Designing a minibinder for primosomal replication protein N

The target is primosomal replication protein N from Pseudomonadota: MANRVELTGQILATSGLRFTPAGVATVEMRLAHGSEQNEAGRPRQVVCEVEAIAFGETARKLSQSPVGSQVSLIGFLDRKSPRSSLLTVHVTDYELI

The starting binder is: GWYFARNLTPAKDNPDEGIKVRVKIDGDILYLQQDDEISIGILKDGVYEFDPDDNPFIEDAEVIEEDDDLYLLLTEFYLGSFLFLLEEQ

Folding the sequences together gives this model.
């Protein structure tokens, strides 16, 4: 079953490295995305913000990226919490650009 | 009173983090303190259920008594379950 997000953006905000009660590393971020996409045969500008979260080793590494960094991330969409309809990108891999 | 919660099943990624967790059990209410923040679990069907809007990581907690020792089995959303030994202060 497919659920894969690939997205480039600039880090606007970061929680910094934090830990869950059980000691699992985590970081939350908000990214600014801008691109030109073809939709219904027409080019249009895309300007939006995306929330992202990471856990474990990915969180440790990603948390070292300061606000303003350009990143290319790969992850999947899931709810922010089991009771939320808000989505976030759960980051599984990333690269600084 | 309050217990120190010592993690007996450290996370694979962060086995030696100095995270201080304290727990107080008051009947149907369990207080879990991490640093200066307190999360509240309400007893329902044998486990303390936490509000994900209050704490996004904790799903539930189960208190387990074995002989003279008291344990907490803490389940975190997406991350699994972790066993803590509760130590009196």
């Amino acid at each position: 079953m497919a659920n894969r997000v690939e997205l480039t953006g600039q880090i606007l905000a970061t929680s910094g490295l934090r830990f869950t009660p059980a000691g699992v590393a985590t970081v939350e971020m908000r990214l600014a995305h801008g691109s030109e996409q073809n939709e219904a045969g027409r080019p249009r500008q895309v300007v939006c913000e995306v929330e992202a979260i990471a856990f474990g080793e990915t969180a440790r590494k990603l948390s070292q990226s300061p606000v303003g960094s350009q990143v290319s991330l790969i992850g999947f969409l899931d709810r922010k919490s089991p009771r939320s309809s808000l989505l976030t990108v759960h980051v599984t891999d990333y690269e600084l650009i | 009173g309050w217990y120190f919660a010592r993690n007996l099943t450290p996370a694979k990624d962060n086995p030696d983090e100095g995270i201080k967790v304290r727990v107080k059990i008051d009947g149907d209410i369990l207080y879990l303190q991490q640093d200066d923040e307190i999360s509240i679990g309400i007893l329902k069907d044998g486990v303390y259920e936490f509000d994900p809007d209050d704490n996004p990581f904790i799903e539930d907690a189960e208190v387990i008594e074995e002989d003279d020792d008291l344990y907490l089995l803490l389940t975190e959303f997406y991350l699994g379950s972790f066993l803590f030994l509760l130590e009196e202060q």

All structures and effects on binding described here are computed, and none has been tested by experiment.

Is the variant with F to E at binder position 77 expected to keep, gain or lose binding? It is likely to keep it. In this loop, F77 rests against the target's P82. Glutamate preserves that contact and adds a salt bridge to target R83, but the exposed charge pair apparently brings little net benefit. The starting design remains the baseline.

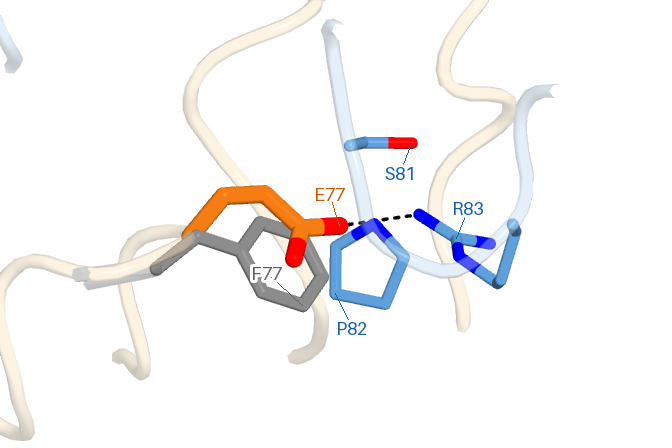
F to E at position 77 near target S81, P82 and R83, with the old side chain gray, the new one orange and target residues blue. In every panel, a dashed line is a polar contact in that particular model; the description keeps to bonds found in a majority of the models.

Is N to D at position 14 worth making? Not for binding, as no real change is expected. The binder's loop residue N14 lies against target F19 and G23 and hydrogen bonds to R60 and the G23 backbone. Aspartate only grazes this area, which suggests that those interactions are dispensable.

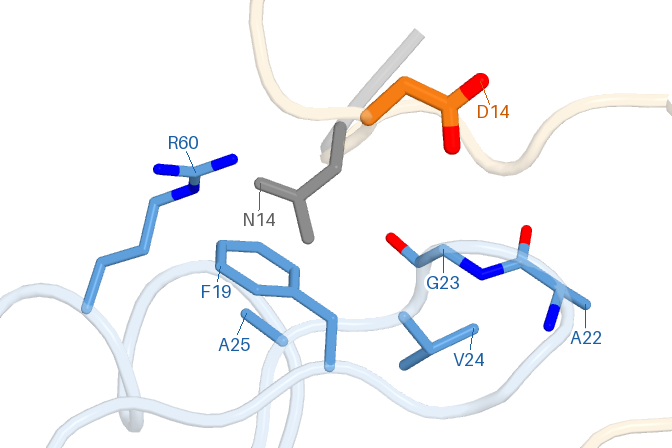
N to D at position 14, with target F19, G23 and R60.

What is the likely effect of combining N to L at position 14, Q to F at 34, F to S at 57 and F to Y at 82? A loss in binding is predicted. The binder's F57 spans target T20, P21, T26 and F55, whereas serine reaches only T20. On a binder strand, F34 cannot make glutamine's hydrogen bond to the target's F19 backbone. Either loss could matter, but neither is tested alone.

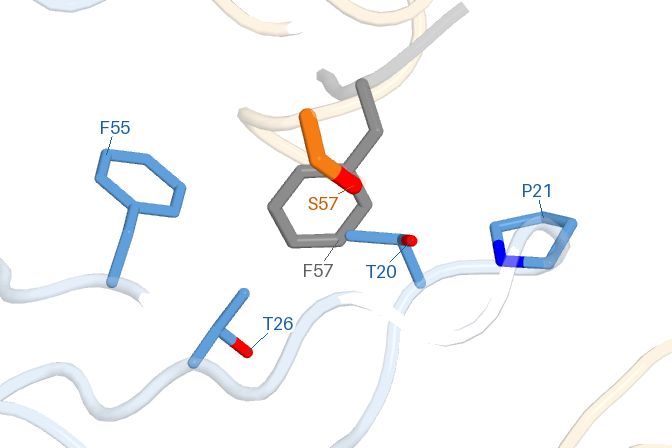
F to S at position 57, with target T20, P21, T26 and F55.

Is the binder weaker with N to E at position 14, E to V at 17, Q to T at 34 and F to L at 82? Yes, it is predicted to be weaker. These substitutions replace the binder's N14, Q34 and F82, which engage the target between F19 and G23. The variant cannot be placed reliably on the target, so its contacts offer no explanation.

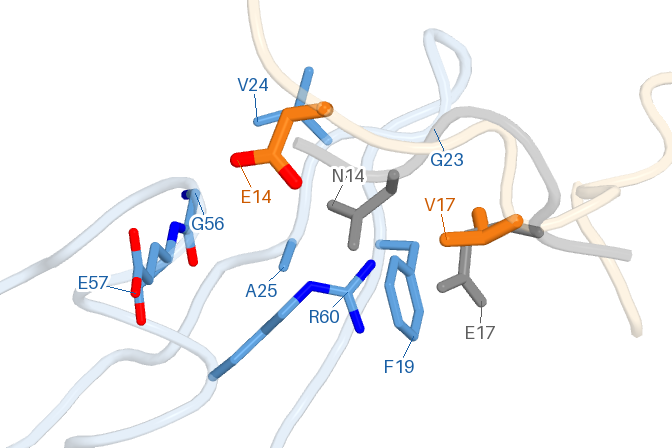
N to E at position 14 and E to V at 17, with target F19, G23 and R60.

Should binding hold, rise or fall with Y to E at position 78? It is expected to hold. The binder's loop residue Y78 leans on target H90, while glutamate finds no lasting partner. The tyrosine contact seems to contribute little, though new contacts from binder D13 and P52 may compensate.

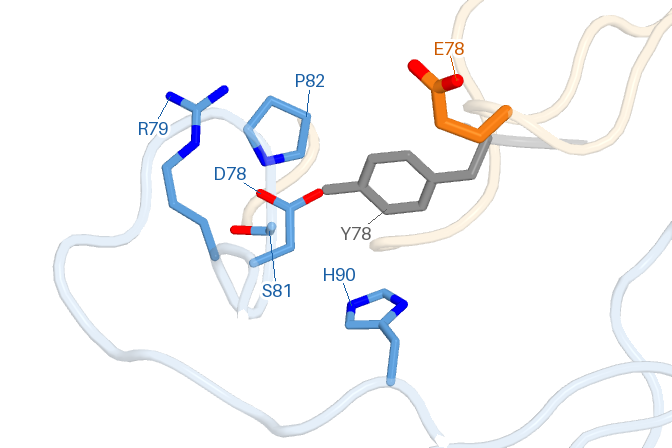
Y to E at position 78, with target D78, R79 and H90.

Is it worth combining N to K at position 14, E to Y at 17, Q to K at 34 and Y to R at 78? Not for binding, which is predicted to stay about level. The binder's R78 trades the H90 contact for a salt bridge with the target's D78, and K34 retains the hydrogen bond to the target's F19 backbone. Binder K14 only brushes target R60, and Y17 stays out of contact. Gains and losses may cancel.

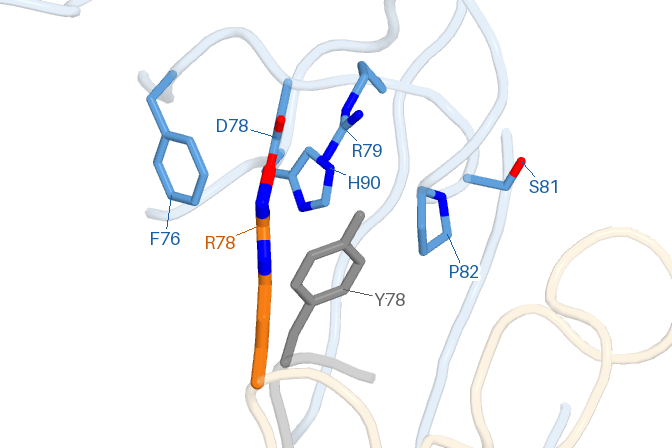
Y to R at position 78, with target D78 and H90.

What is the likely effect of E to Q at position 17, P to R at 52, L to P at 79 and F to M at 84? Binding is likely to fall. The binder's L79 touches target V24 and F55, but proline keeps only V24 and, lacking a backbone NH, may disturb its strand. Binder R52 loses proline's contact with target R83, and M84 loses the ring's contact with A22. The cost may be shared.

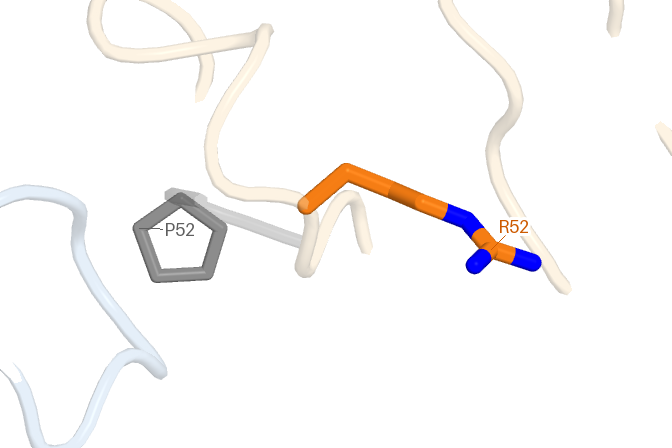
P to R at position 52, with the old binder laid onto the new pose and no target residue close enough to draw.

Does Y to W at position 78 weaken the binder? No, it is predicted to strengthen it. Where tyrosine meets only the target's H90, tryptophan also reaches F55 and K80. Since neither charged residue tried here comes with a gain, broad contact from the larger ring is the plausible benefit. This variant becomes the baseline.

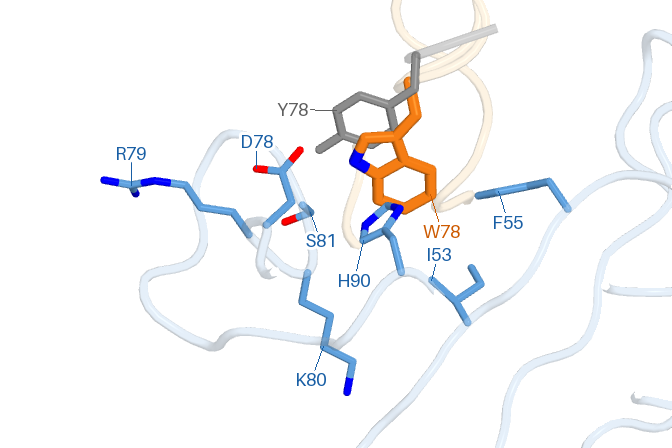
Y to W at position 78, with target F55, K80 and H90.

Is binding expected to hold, rise or fall with A to P at position 11, N to P at 14, P to F at 56 and F to L at 57? It is likely to rise. In this baseline, binder A11 and N14 only skim the target. P11 now settles against target A22, G23 and V24, while R60 hydrogen bonds to the binder's P14 backbone and forms a salt bridge with its D13. The prolines may stiffen this loop in a useful shape.

In another binder loop, F56 lies along target R18 through P21, where proline had no steady contact, and L57 keeps the contact with F55. No substitution can be credited alone, and all four enter the baseline.

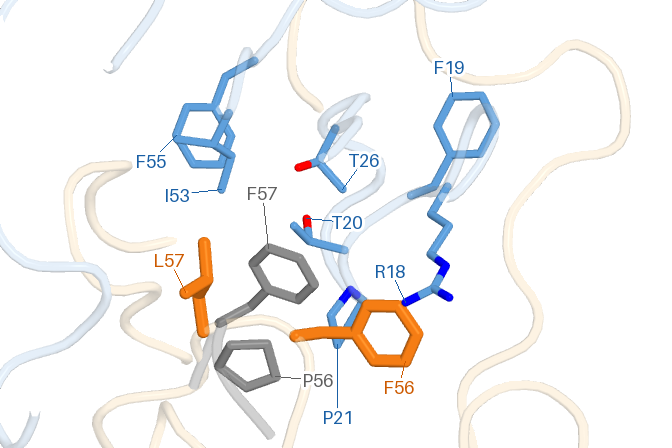
P to F at position 56 and F to L at 57, with target R18 through P21 and F55.

Is it worth making N to F at position 7, F to Y at 77, L to F at 79 and F to Y at 84? Probably not, as a large loss is predicted. The binder's strand residue N7 hydrogen bonds to the target's A22 backbone, which a phenylalanine side chain cannot do. F79 reaches the same target residues as leucine, Y84 exchanges its A22 contact for a hydrogen bond to the P21 backbone, and binder P11 comes away. Added bulk may spoil the fit around this target loop.

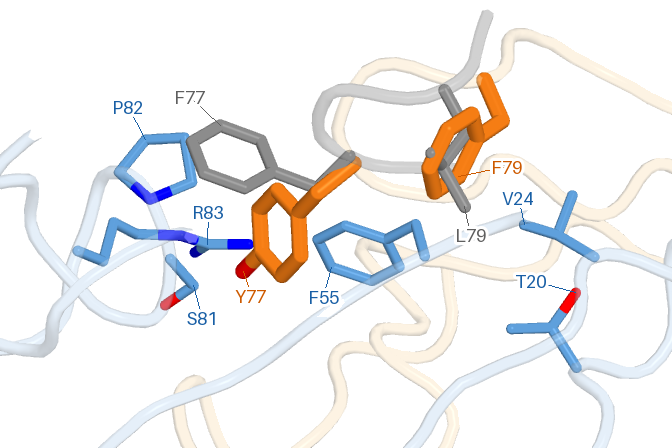
L to F at position 79 and F to Y at 77, with target V24, F55, S81 and P82.

What is the likely effect of D to R at position 16? Probably no real change in binding. Neither side chain at this binder loop position holds a contact with the target, which may explain why reversing the charge is tolerated.

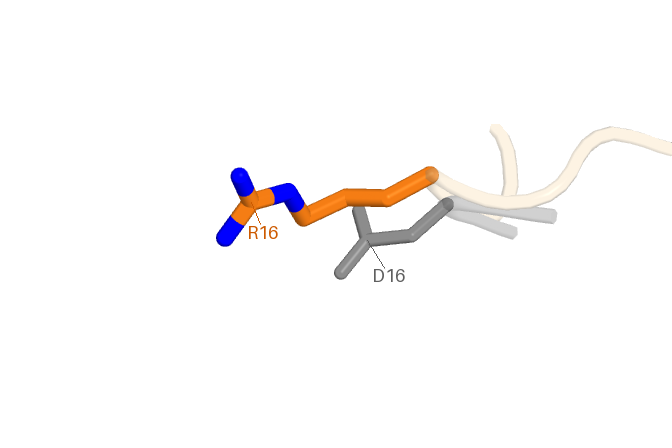
D to R at position 16, with no target residue close enough to draw.

Is the binder weaker with P to M at position 10, E to V at 76, F to M at 77 and F to Y at 82? Yes, it is predicted to be much weaker. From a binder strand, E76 hydrogen bonds to target T20 and the A22 backbone. Valine touches T20 but cannot supply those bonds. Binder Y82 loses contact with target V24, and P11 again lifts off. Losing the polar anchor is a plausible cause, though it is not isolated.

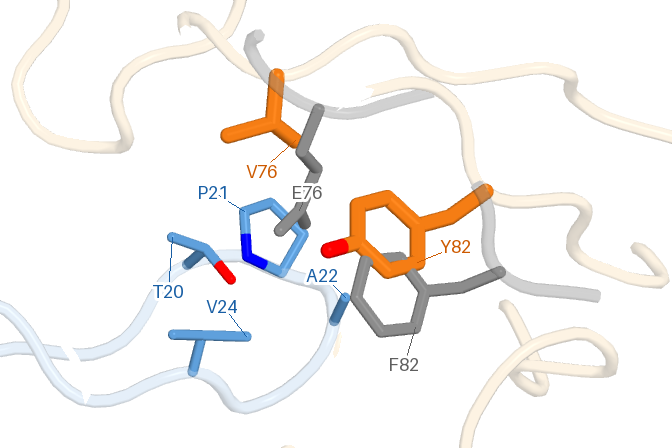
E to V at position 76 and F to Y at 82, with target T20, A22 and V24.

Is the variant with F to Y at position 56 expected to keep, gain or lose binding? It is likely to keep it. The binder's F56 runs along target R18 through P21, whereas tyrosine has no consistent contact. The contacts do not explain why this costs so little.

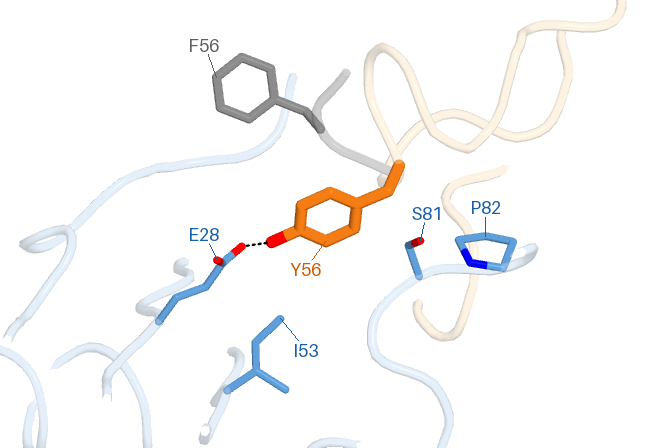
F to Y at position 56, with the old binder laid onto the new pose and target E28, I53, S81 and P82 drawn.

Is I to V at position 19 worth making? Not for binding, as little change is expected. The binder's loop residue I19 touches the target's F19 and P21. The shorter valine keeps only P21, which seems sufficient in this baseline.

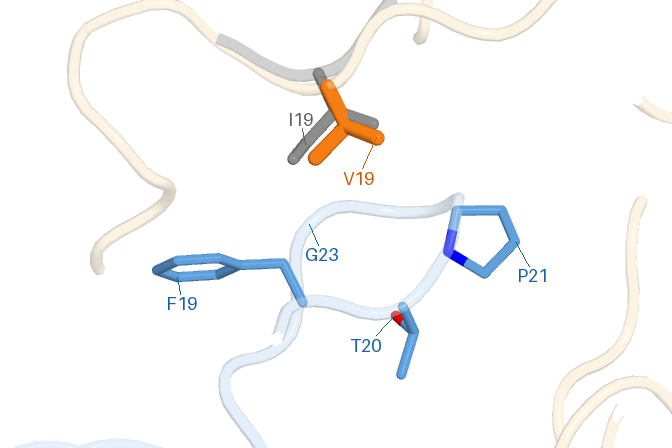
I to V at position 19, with target F19 and P21.

What is the likely effect of F to I at position 56? Binding is predicted to stay much the same. Isoleucine keeps the contact with target P21 but gives up R18, F19 and T20. Together with the tyrosine result, this suggests that the phenylalanine's wide reach is not essential.

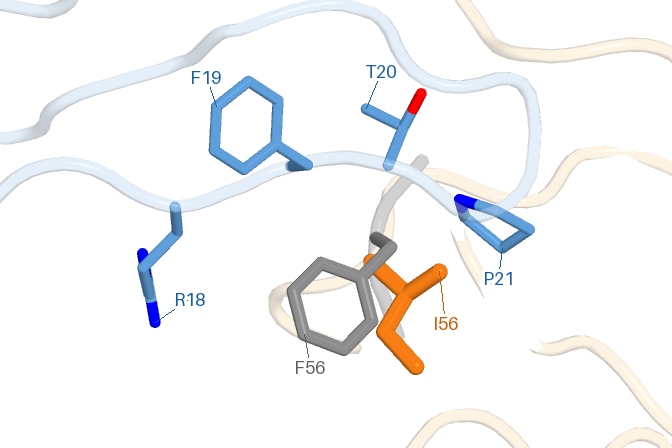
F to I at position 56, with target R18 through P21.

Does N to K at position 55 weaken the binder? No, stronger binding is predicted. Neither residue at this loop position makes steady contact with the target, so the effect is probably indirect. Nearby, binder F50 and P52 gain backbone hydrogen bonds to target R83 and S81, respectively, and L57 gains T26, although some other contacts lapse. The loop may sit more favorably, and this variant becomes the baseline.

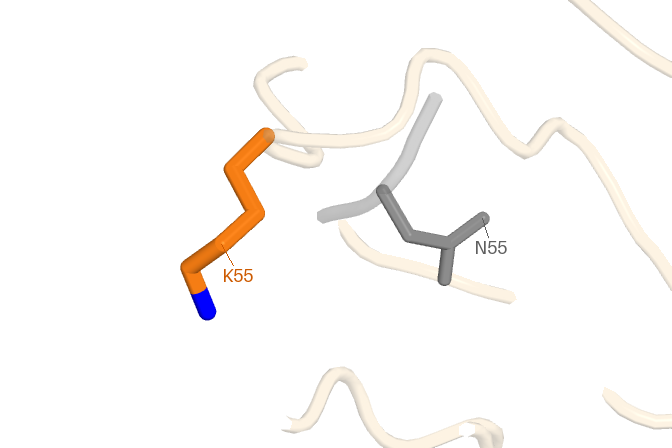
N to K at position 55, with no target residue close enough to draw.

Should binding hold, rise or fall with I to A at position 19, L to K at 57, E to L at 59 and F to E at 77? It is likely to fall sharply. The binder's L57 covers target T20, T26 and F55, but lysine leaves them for I53 and a salt bridge with E28. Binder A19 loses the target's F19, and L59 lacks a backbone hydrogen bond to R83. F to E at position 77 was neutral alone on the starting design, so suspicion falls mainly on the other substitutions.

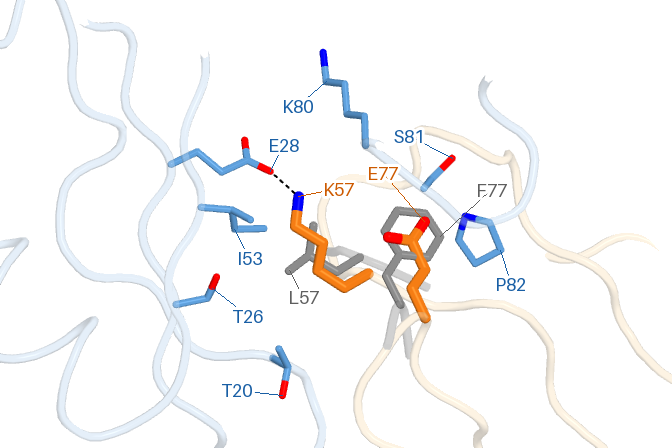
L to K at position 57 and F to E at 77, with target T26, E28, I53 and P82.

Is I to V at position 19 worth making now that the baseline carries K55? Probably not, since binding is predicted to fall. Here the binder's I19 touches only the target's F19, and valine shifts to P21. The backbone hydrogen bonds from binder F50 and P52 also disappear. The same substitution was neutral before those bonds formed, so its cost may lie in disturbing this newer arrangement.

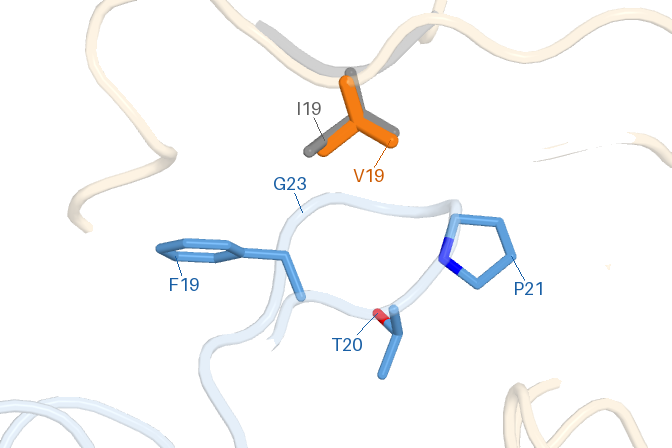
I to V at position 19, with target F19, T20 and P21.

The best design is the variant that introduced K55, and its sequence is: GWYFARNLTPPKDPPDEGIKVRVKIDGDILYLQQDDEISIGILKDGVYEFDPDDKFLIEDAEVIEEDDDLYLLLTEFWLGSFLFLLEEQ

It carries A to P at position 11, N to P at 14, N to K at 55, P to F at 56, F to L at 57 and Y to W at 78. It is predicted to bind far better than the starting design, with a confidently modeled interface.

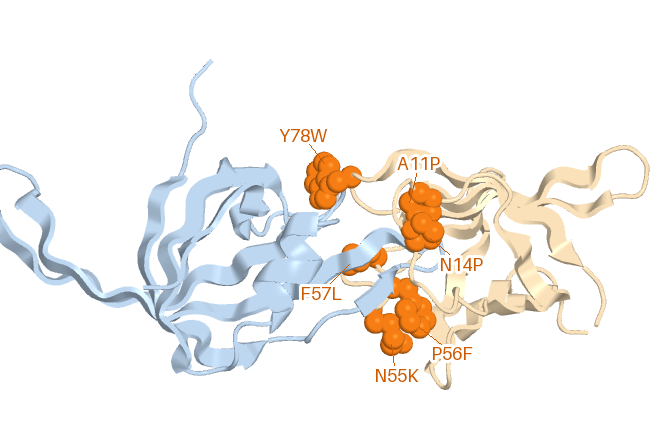
The final complex, with the target pale blue, the binder pale orange and side chains that differ from the start as orange spheres.

The predictions favor a binder that surrounds the target's F19 to V24 segment with nonpolar side chains, including binder P11, I19, L57, L79, F82 and F84. Polar anchors come from binder N7 and E76 to the target's A22 backbone, E76 to T20, and Q34 to the F19 backbone. Most of these are tested only in combination, if at all, so their individual importance is inferred. The clearest single preferences are tryptophan at binder position 78, spread across target F55, H90 and the loop near P82, and lysine at 55, which seems to act indirectly. Prolines at 11 and 14 accompany a favorable fit near target G23 and R60, while positions 16 and 56 tolerate the single substitutions tried.

The predictions argue against removing the hydrogen-bonding side chains at binder positions 7 and 76, placing serine or lysine at 57, putting proline or a bulkier residue at 79, or shortening I19 once K55 is present. New side-chain salt bridges alone are a poor guide, since the predicted gains come with broader nonpolar contact and backbone hydrogen bonds.